Scientist: The target is a SnoaL-like domain-containing protein.

Target sequence: MPSSPEETLRRMLDLMLVKDTDAAADLWAEDGVAEFPFAVGTSPRLVTGRDAIRVYLGRLPGVLDMREVPAITVHHMENPDTVVAEFSATGRTLCTGEPYRLDYIAVITVQDGLITRYRDYWNPLATASATGTLPELLDALGTEVAR

Starting minibinder: GFFDLTEEFLEMFKELFKDALKANKNPVAVFDKFMNALLSLINEFRMQAKKTKDEEMRKKYKKNAKKIIKLAYELQKLYKEHQEKKEKKKKKKQ

In silico complex, binder last:
Amino acid sequence: MPSSPEETLRRMLDLMLVKDTDAAADLWAEDGVAEFPFAVGTSPRLVTGRDAIRVYLGRLPGVLDMREVPAITVHHMENPDTVVAEFSATGRTLCTGEPYRLDYIAVITVQDGLITRYRDYWNPLATASATGTLPELLDALGTEVAR
Amino acid sequence: GFFDLTEEFLEMFKELFKDALKANKNPVAVFDKFMNALLSLINEFRMQAKKTKDEEMRKKYKKNAKKIIKLAYELQKLYKEHQEKKEKKKKKKQ
């Protein structure tokens, strides 16, 4: 039996925690799509294809040291291929070693055991703070307004 | 118009990244910025490949996306090497 959306999400998060991002990328369909509706600045709003998703996931250990997913709540829908998940990730910033916590809402669709669509509502201000890039983000947004 | 990715451009991009890592006190920010640019460029080529009806142009856009993916892996390797070298220097000074 193919893995459920919830099982697939939990497995991807476990793989990301041990920094096996190649194995995490292999959970995605070849034509899978990641969406980031709250992305601002230079952050991508869309990443299409498993190979590009592998690049995206592979960069994450270089920007954050994620150590734990302490809470995950999954909301099941009439369509069994899709779930809405609320989860937190905690760890340490790479620039200062300070602890961080990021909260997420993700809408994930899985077909034949592979992620076909993942819509990640991450917080750009909190993420920029956790990665030590908040000054760069604020400067970029201020330049857009000042024009 | 069609954007051609030359080996000269790809090498110039890598050199800019290496120079930026050396010059900036926040290498995480440099890595994040460069990787986001490459991810956006991959998406742009794939969007253009979907839009075009010209099969030769479609193949070129797909090939360019693959070249940028390879460049992204090279940057990840360069960044990892930079961070490992920096950590070794810190330990030796303690």

All structures and binding outcomes here are computed, not measured.

What do the binder edits M35D and Y73W do? Met35, in helix 2, touches target Arg59, and Tyr73, in helix 3, touches target Val55.

Colleague: They are expected to reduce affinity sharply. Asp35 forms a salt bridge with Arg59 and Trp73 covers target Arg54 and Val55, but binder Phe31 and Asp32 lose contact with target Gly62 and Val63, respectively. The lost packing may outweigh the new charge pair.

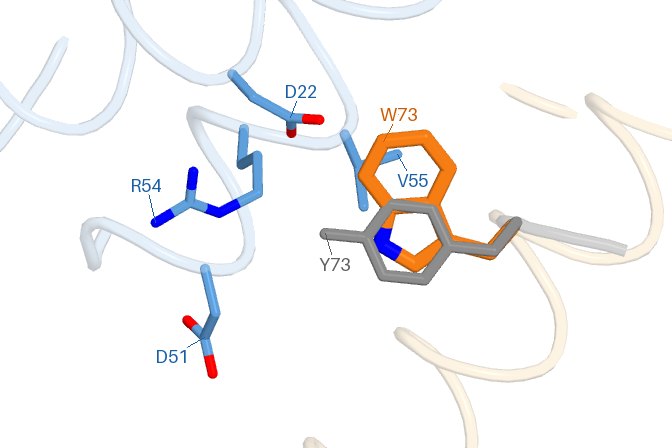
Y73W beside target Arg54 and Val55, with the old side chain gray, the new one orange and target residues blue. These views use one predicted model apiece and draw its polar contacts as dashes; only those that persist from model to model count as bonds in the text.

Scientist: Suppose Y73W comes with F31S and Y79N. Phe31 lies against target Arg59, Gly62 and Val63, while Tyr79 hydrogen-bonds to the Gly62 backbone.

Colleague: That is computed to be very unfavorable. Neither Ser31 nor Asn79 holds a steady contact, and Trp73 meets only target Arg54. Small polar residues probably cannot replace the rings around Gly62.

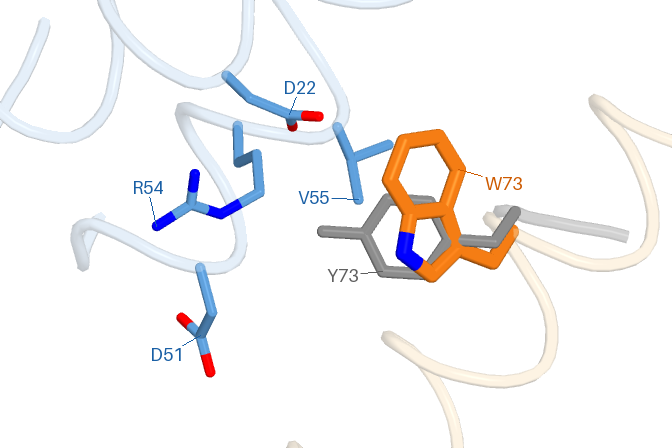
Y73W near target Asp51, Arg54 and Val55.

Scientist: What about A29N, L39N and S40Y? Ala29 touches target Glu136, Leu39 sits among target Pro44, Val55 and Tyr56, and Ser40 grazes target Thr42 and Pro44.

Colleague: This variant is expected to reduce affinity greatly. It has no reliable placement on the target, so its contacts are unknown. Polar Asn39 on a hydrophobic patch is one plausible cause.

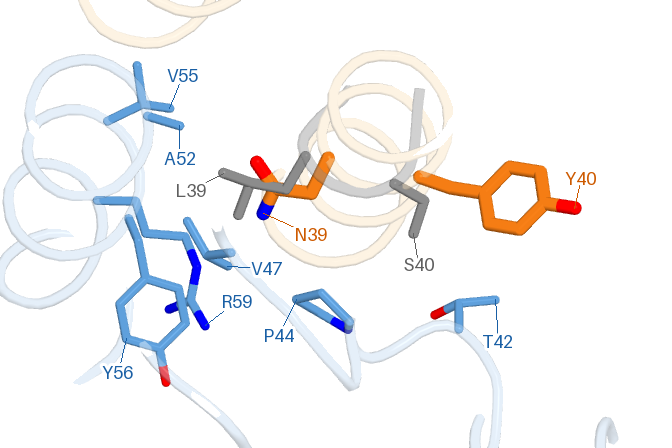
L39N and S40Y overlaid on the earlier pose, near target Thr42, Pro44, Val55 and Tyr56.

Scientist: And F31I with Y79V, putting branched hydrophobic residues in place of the rings at target Gly62?

Colleague: The pair is computed to be unfavorable. Ile31 keeps target Gly62 and Val63 but loses Arg59, while Val79 hardly reaches Gly62 and lacks the hydrogen bond. Hydrophobicity without reach seems insufficient.

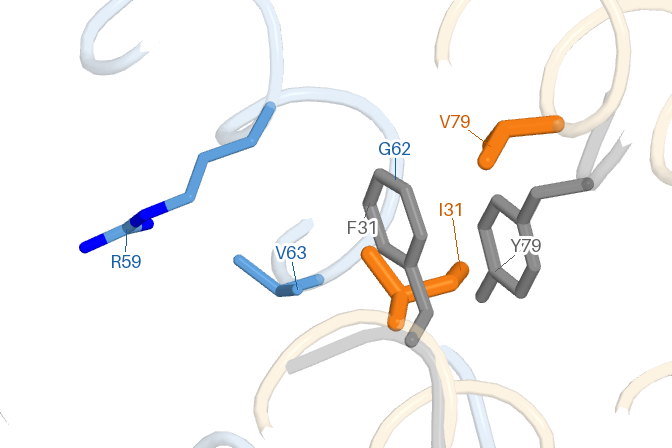
F31I and Y79V around target Arg59, Gly62 and Val63.

Scientist: How do A29T and R46Q fare? Ala29 meets target Glu136, and Arg46 bonds to the backbone of target Thr48 and pairs with target Asp51.

Colleague: Affinity is expected to stay about the same, so the start remains the best design so far. Thr29 keeps Glu136 and Gln46 keeps the backbone bond. Asp51 loses its salt bridges to binder positions 46 and 66, though a new bond from binder Tyr73 to its backbone may compensate.

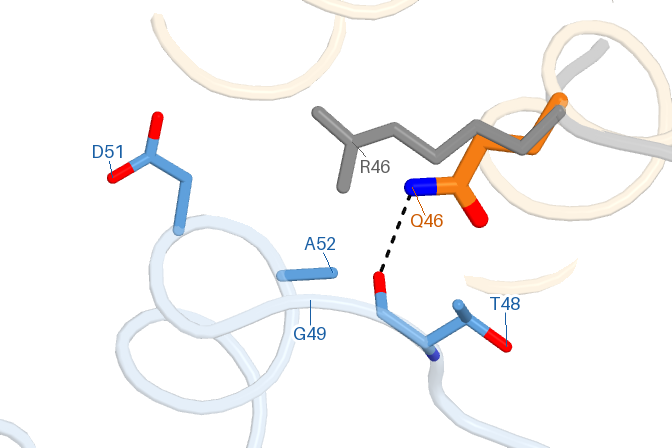
R46Q beside target Thr48 and Asp51.

Scientist: What if R46Q joins F31H and L39I? Those change the ring over target Arg59, Gly62 and Val63, and the leucine on the hydrophobic patch.

Colleague: Together they are computed to be strongly unfavorable. Ile39 retains leucine's partners, but His31 holds only Gly62, and Gln46 now loses the bond to target Thr48. Weakening both ends of the helix's contact surface may be responsible.

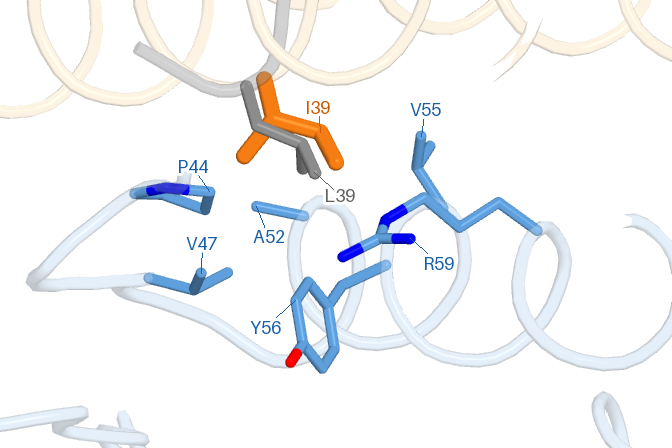
L39I among target Pro44, Val55 and Tyr56.

Scientist: In helix 3, Ile69 touches target Asp51 and Gln76 bonds to the backbone of target Val55. What follows from I69V and Q76M?

Colleague: They are computed to be roughly neutral. Val69 still touches Asp51, and Met76 lies along target Gly58 and Arg59, perhaps making up for the missing hydrogen bond.

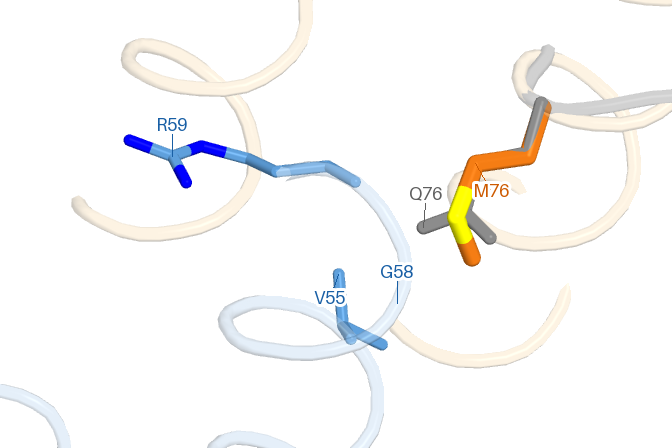
Q76M near target Val55, Gly58 and Arg59.

Scientist: Consider V28Y, F31L and N43W. Val28 shares target Val63 with Phe31, and Asn43 rests on target Leu46.

Colleague: These edits are expected to reduce affinity. Tyr28 adds target Thr133 and Trp43 stays on Leu46, but Leu31 only brushes target Arg59, and binder Leu39 leaves target Pro44. Losing the ring at 31 is again a likely contributor.

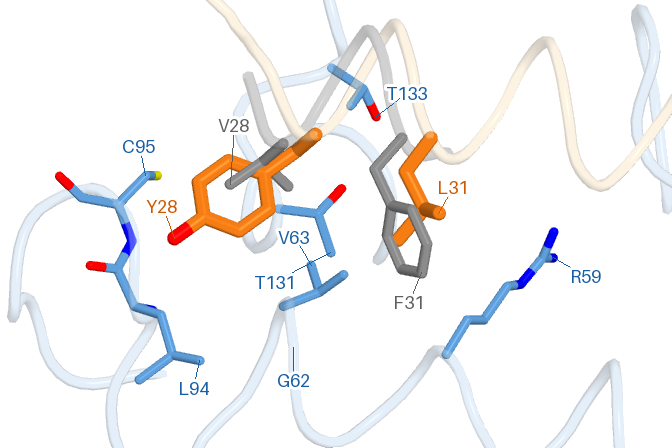
V28Y and F31L near target Arg59, Val63 and Thr133.

Scientist: What about V28A and F31Y, at those same positions over target Val63?

Colleague: Little change in affinity is expected. Tyr31 preserves phenylalanine's contacts, while Ala28 merely skims target Gly62. This suggests that the large ring matters more than the valine.

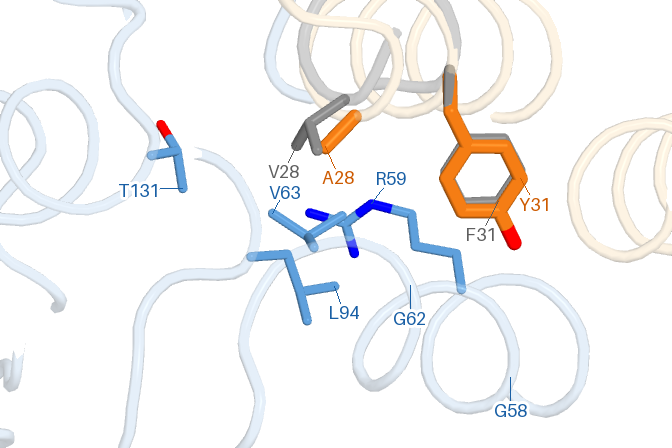
F31Y and V28A beside target Arg59, Gly62 and Val63.

Scientist: And F31Y with N26S? Asn26, in a binder loop, bonds to the backbone of target Gly132.

Colleague: This is also computed to be about neutral. Tyr31 again fills phenylalanine's role, and Ser26 gives up the loop's hydrogen bond, which appears dispensable here.

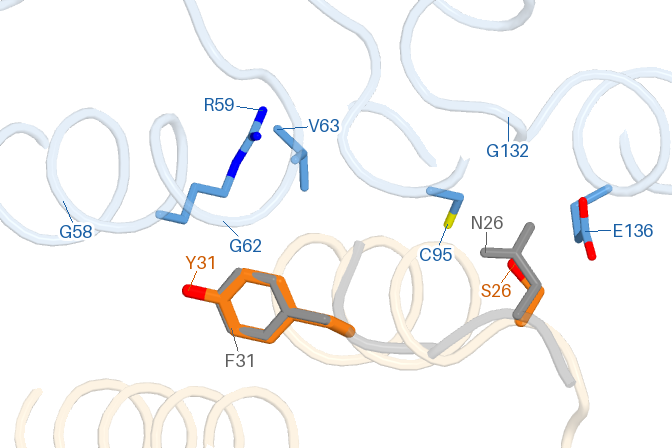
F31Y and N26S with target Arg59, Val63, Gly132 and Glu136.

Scientist: What happens with M35Q and Y73F, where methionine touches target Arg59 and tyrosine touches target Val55?

Colleague: The pair is expected to enhance affinity and is carried forward as the best design so far. Gln35 stays against Arg59, and Phe73 spans target Arg54 and Val55. Binder Asn26 and Asn36 gain hydrogen bonds to target Glu136 and Thr42, respectively. The ring may settle better without its hydroxyl, though either edit could be responsible.

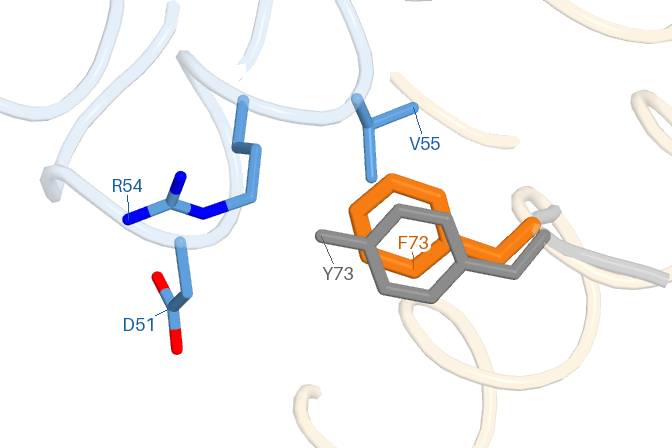
Y73F beside target Asp51, Arg54 and Val55.

Scientist: From there, what do D32L and Q35E do? Asp32 contacts target Val63, and Gln35 contacts target Arg59.

Colleague: They are expected to leave affinity much as it is, and are not kept. Both new residues retain those partners. Glu35 forms no salt bridge with Arg59, so an opposite charge nearby seems to bring no automatic benefit.

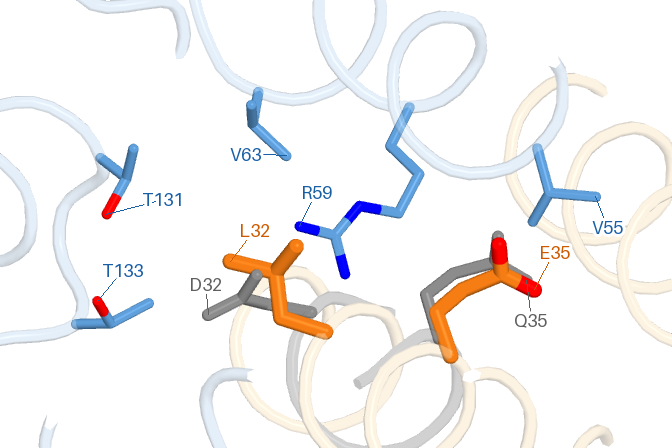
D32L and Q35E near target Arg59 and Val63.

Scientist: How about K50P and I69Q? Lys50 has no lasting target contact, while Ile69 now touches target Asp51 and Val55.

Colleague: The variant is computed to be highly unfavorable, and no dependable binding arrangement emerges. Proline may disrupt helix 2, and glutamine may suit Val55 poorly, but their effects cannot be separated.

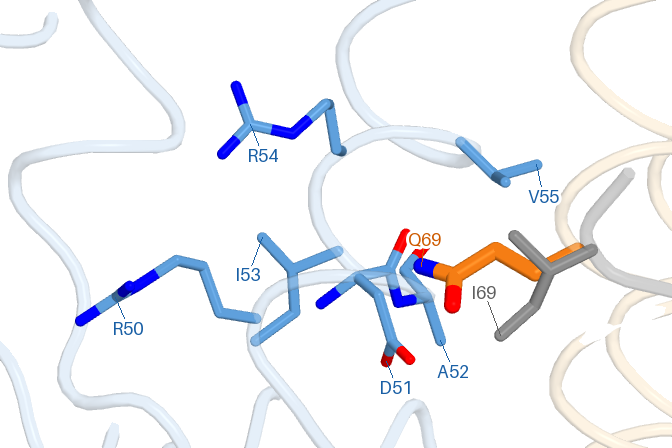
I69Q superimposed on the earlier pose, beside target Asp51 and Val55.

Scientist: Take N43V and F73Y. Asn43 lies on target Leu46, and Phe73 on target Arg54 and Val55.

Colleague: They are expected to reduce affinity substantially. Both positions keep their partners, so the direct contacts don't explain it. Elsewhere, binder Asn36 loses its bond to target Thr42, and binder Ile69 and Gln76 lose their hold on Val55, hinting at a shifted fit.

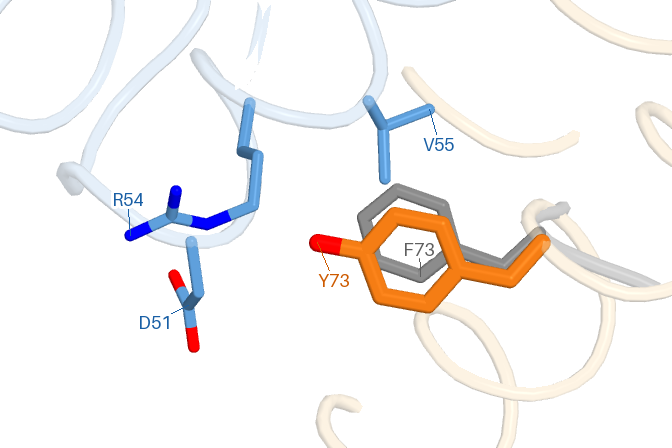
F73Y next to target Arg54 and Val55.

Scientist: What of I69M and F73L, both at residues touching target Val55?

Colleague: That combination is computed to be very unfavorable. Met69 adds target Ala52, but Leu73 has no stable contact. Binder Ala72 and Gln76 lose their links to Val55, and binder Lys66 its salt bridge to target Asp51. The phenyl ring may help seat helix 3.

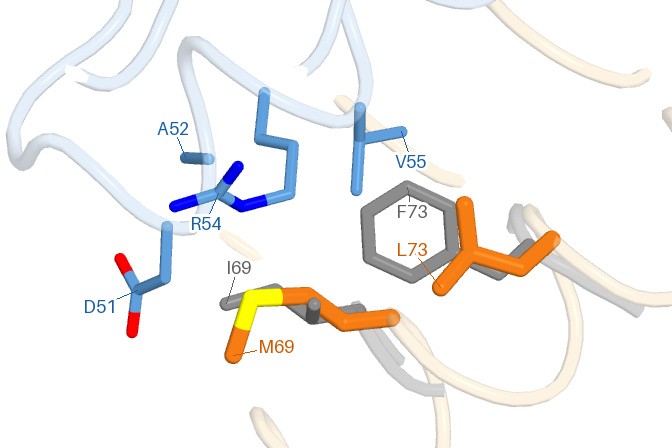
I69M and F73L near target Asp51, Ala52, Arg54 and Val55.

Scientist: And L39W, S40Y and Y79R? Leu39 nestles among target Pro44, Val47, Val55 and Tyr56, Ser40 grazes target Thr42 and Pro44, and Tyr79 bonds to target Gly62.

Colleague: These are expected to reduce affinity severely. The complex is too uncertain to assign contacts, but bulky rings at 39 and 40 could crowd the surface around Pro44.

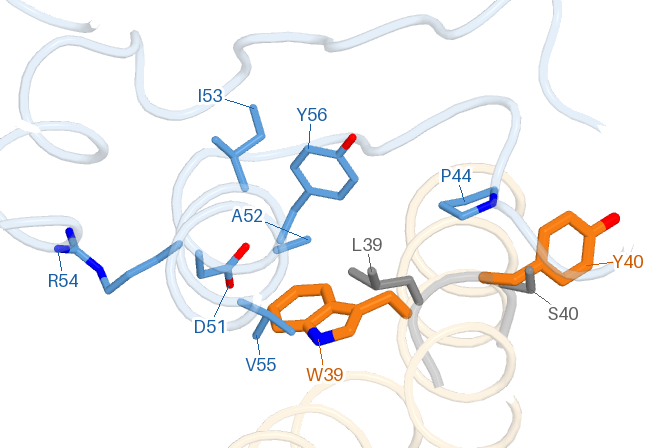
S40Y and L39W overlaid on the earlier pose, near target Pro44, Val55 and Tyr56.

Scientist: What do K33L, S40N and N43T do along helix 2? Lys33 and Ser40 only brush target Thr42, the serine also skims target Pro44, and Asn43 touches target Leu46.

Colleague: They are computed to be favorable, and all join the best design so far. Leu33 rests against Thr42, Asn40 bonds to that residue's backbone and contacts Pro44, and Thr43 adds a bond to the Leu46 backbone. Modest side chains probably fit this exposed stretch well, although no single edit can take the credit.

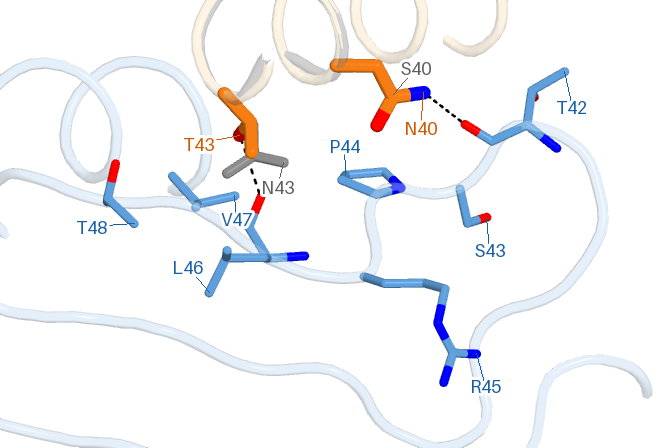
S40N and N43T along target Thr42, Pro44 and Leu46.

Scientist: What about M57L and Q76I? Met57 makes no consistent target contact, while Gln76 bonds to the backbone of target Val55 and touches target Gly58 and Arg59.

Colleague: The pair is expected to reduce affinity. Leu57 remains uninvolved, and Ile76 keeps the packing without the bond. Since methionine was tolerated there earlier, isoleucine's branched shape may matter, or the edit at 57 may affect the binder's fold.

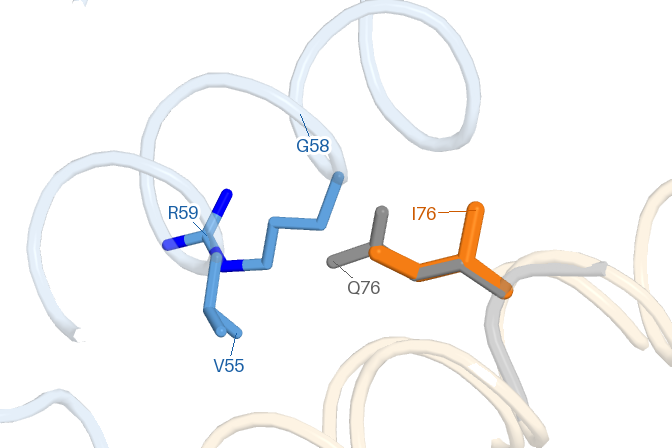
Q76I beside target Val55, Gly58 and Arg59.

Scientist: Which design is best overall?

Colleague: The one carrying K33L, M35Q, S40N, N43T and Y73F, which together are expected to enhance affinity greatly over the start, with a confidently predicted interface.

Its sequence: GFFDLTEEFLEMFKELFKDALKANKNPVAVFDLFQNALLNLITEFRMQAKKTKDEEMRKKYKKNAKKIIKLAFELQKLYKEHQEKKEKKKKKKQ

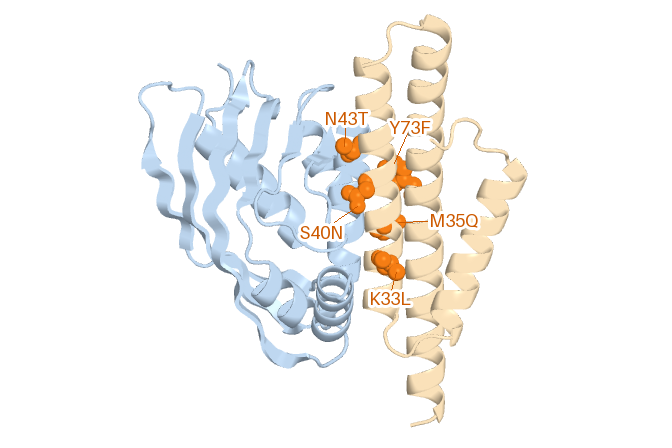
The final complex, with the target pale blue, the binder pale orange and side chains that differ from the start as orange spheres.

Scientist: So what does this target want from a binder?

Colleague: The predictions favor phenylalanine or tyrosine at binder position 31, over target Arg59, Gly62 and Val63, leucine at 39 on the hydrophobic patch, and phenylalanine at 73 against target Arg54 and Val55. Around these, they favor hydrogen bonds to the target backbone from binder Asn40, Thr43, Arg46, Gln76 and Tyr79, with Leu33 and Gln35 adding packing. Binder positions 26, 28, 29 and 32 look more tolerant.

Because the edits came in groups, the cautions are inferences. Avoid smaller residues at 31 or 79, polar or bulky ones at 39, a large ring at 40, leucine or tryptophan at 73, and proline within helix 2. A new salt bridge to target Arg59 is not predicted to make up for lost packing.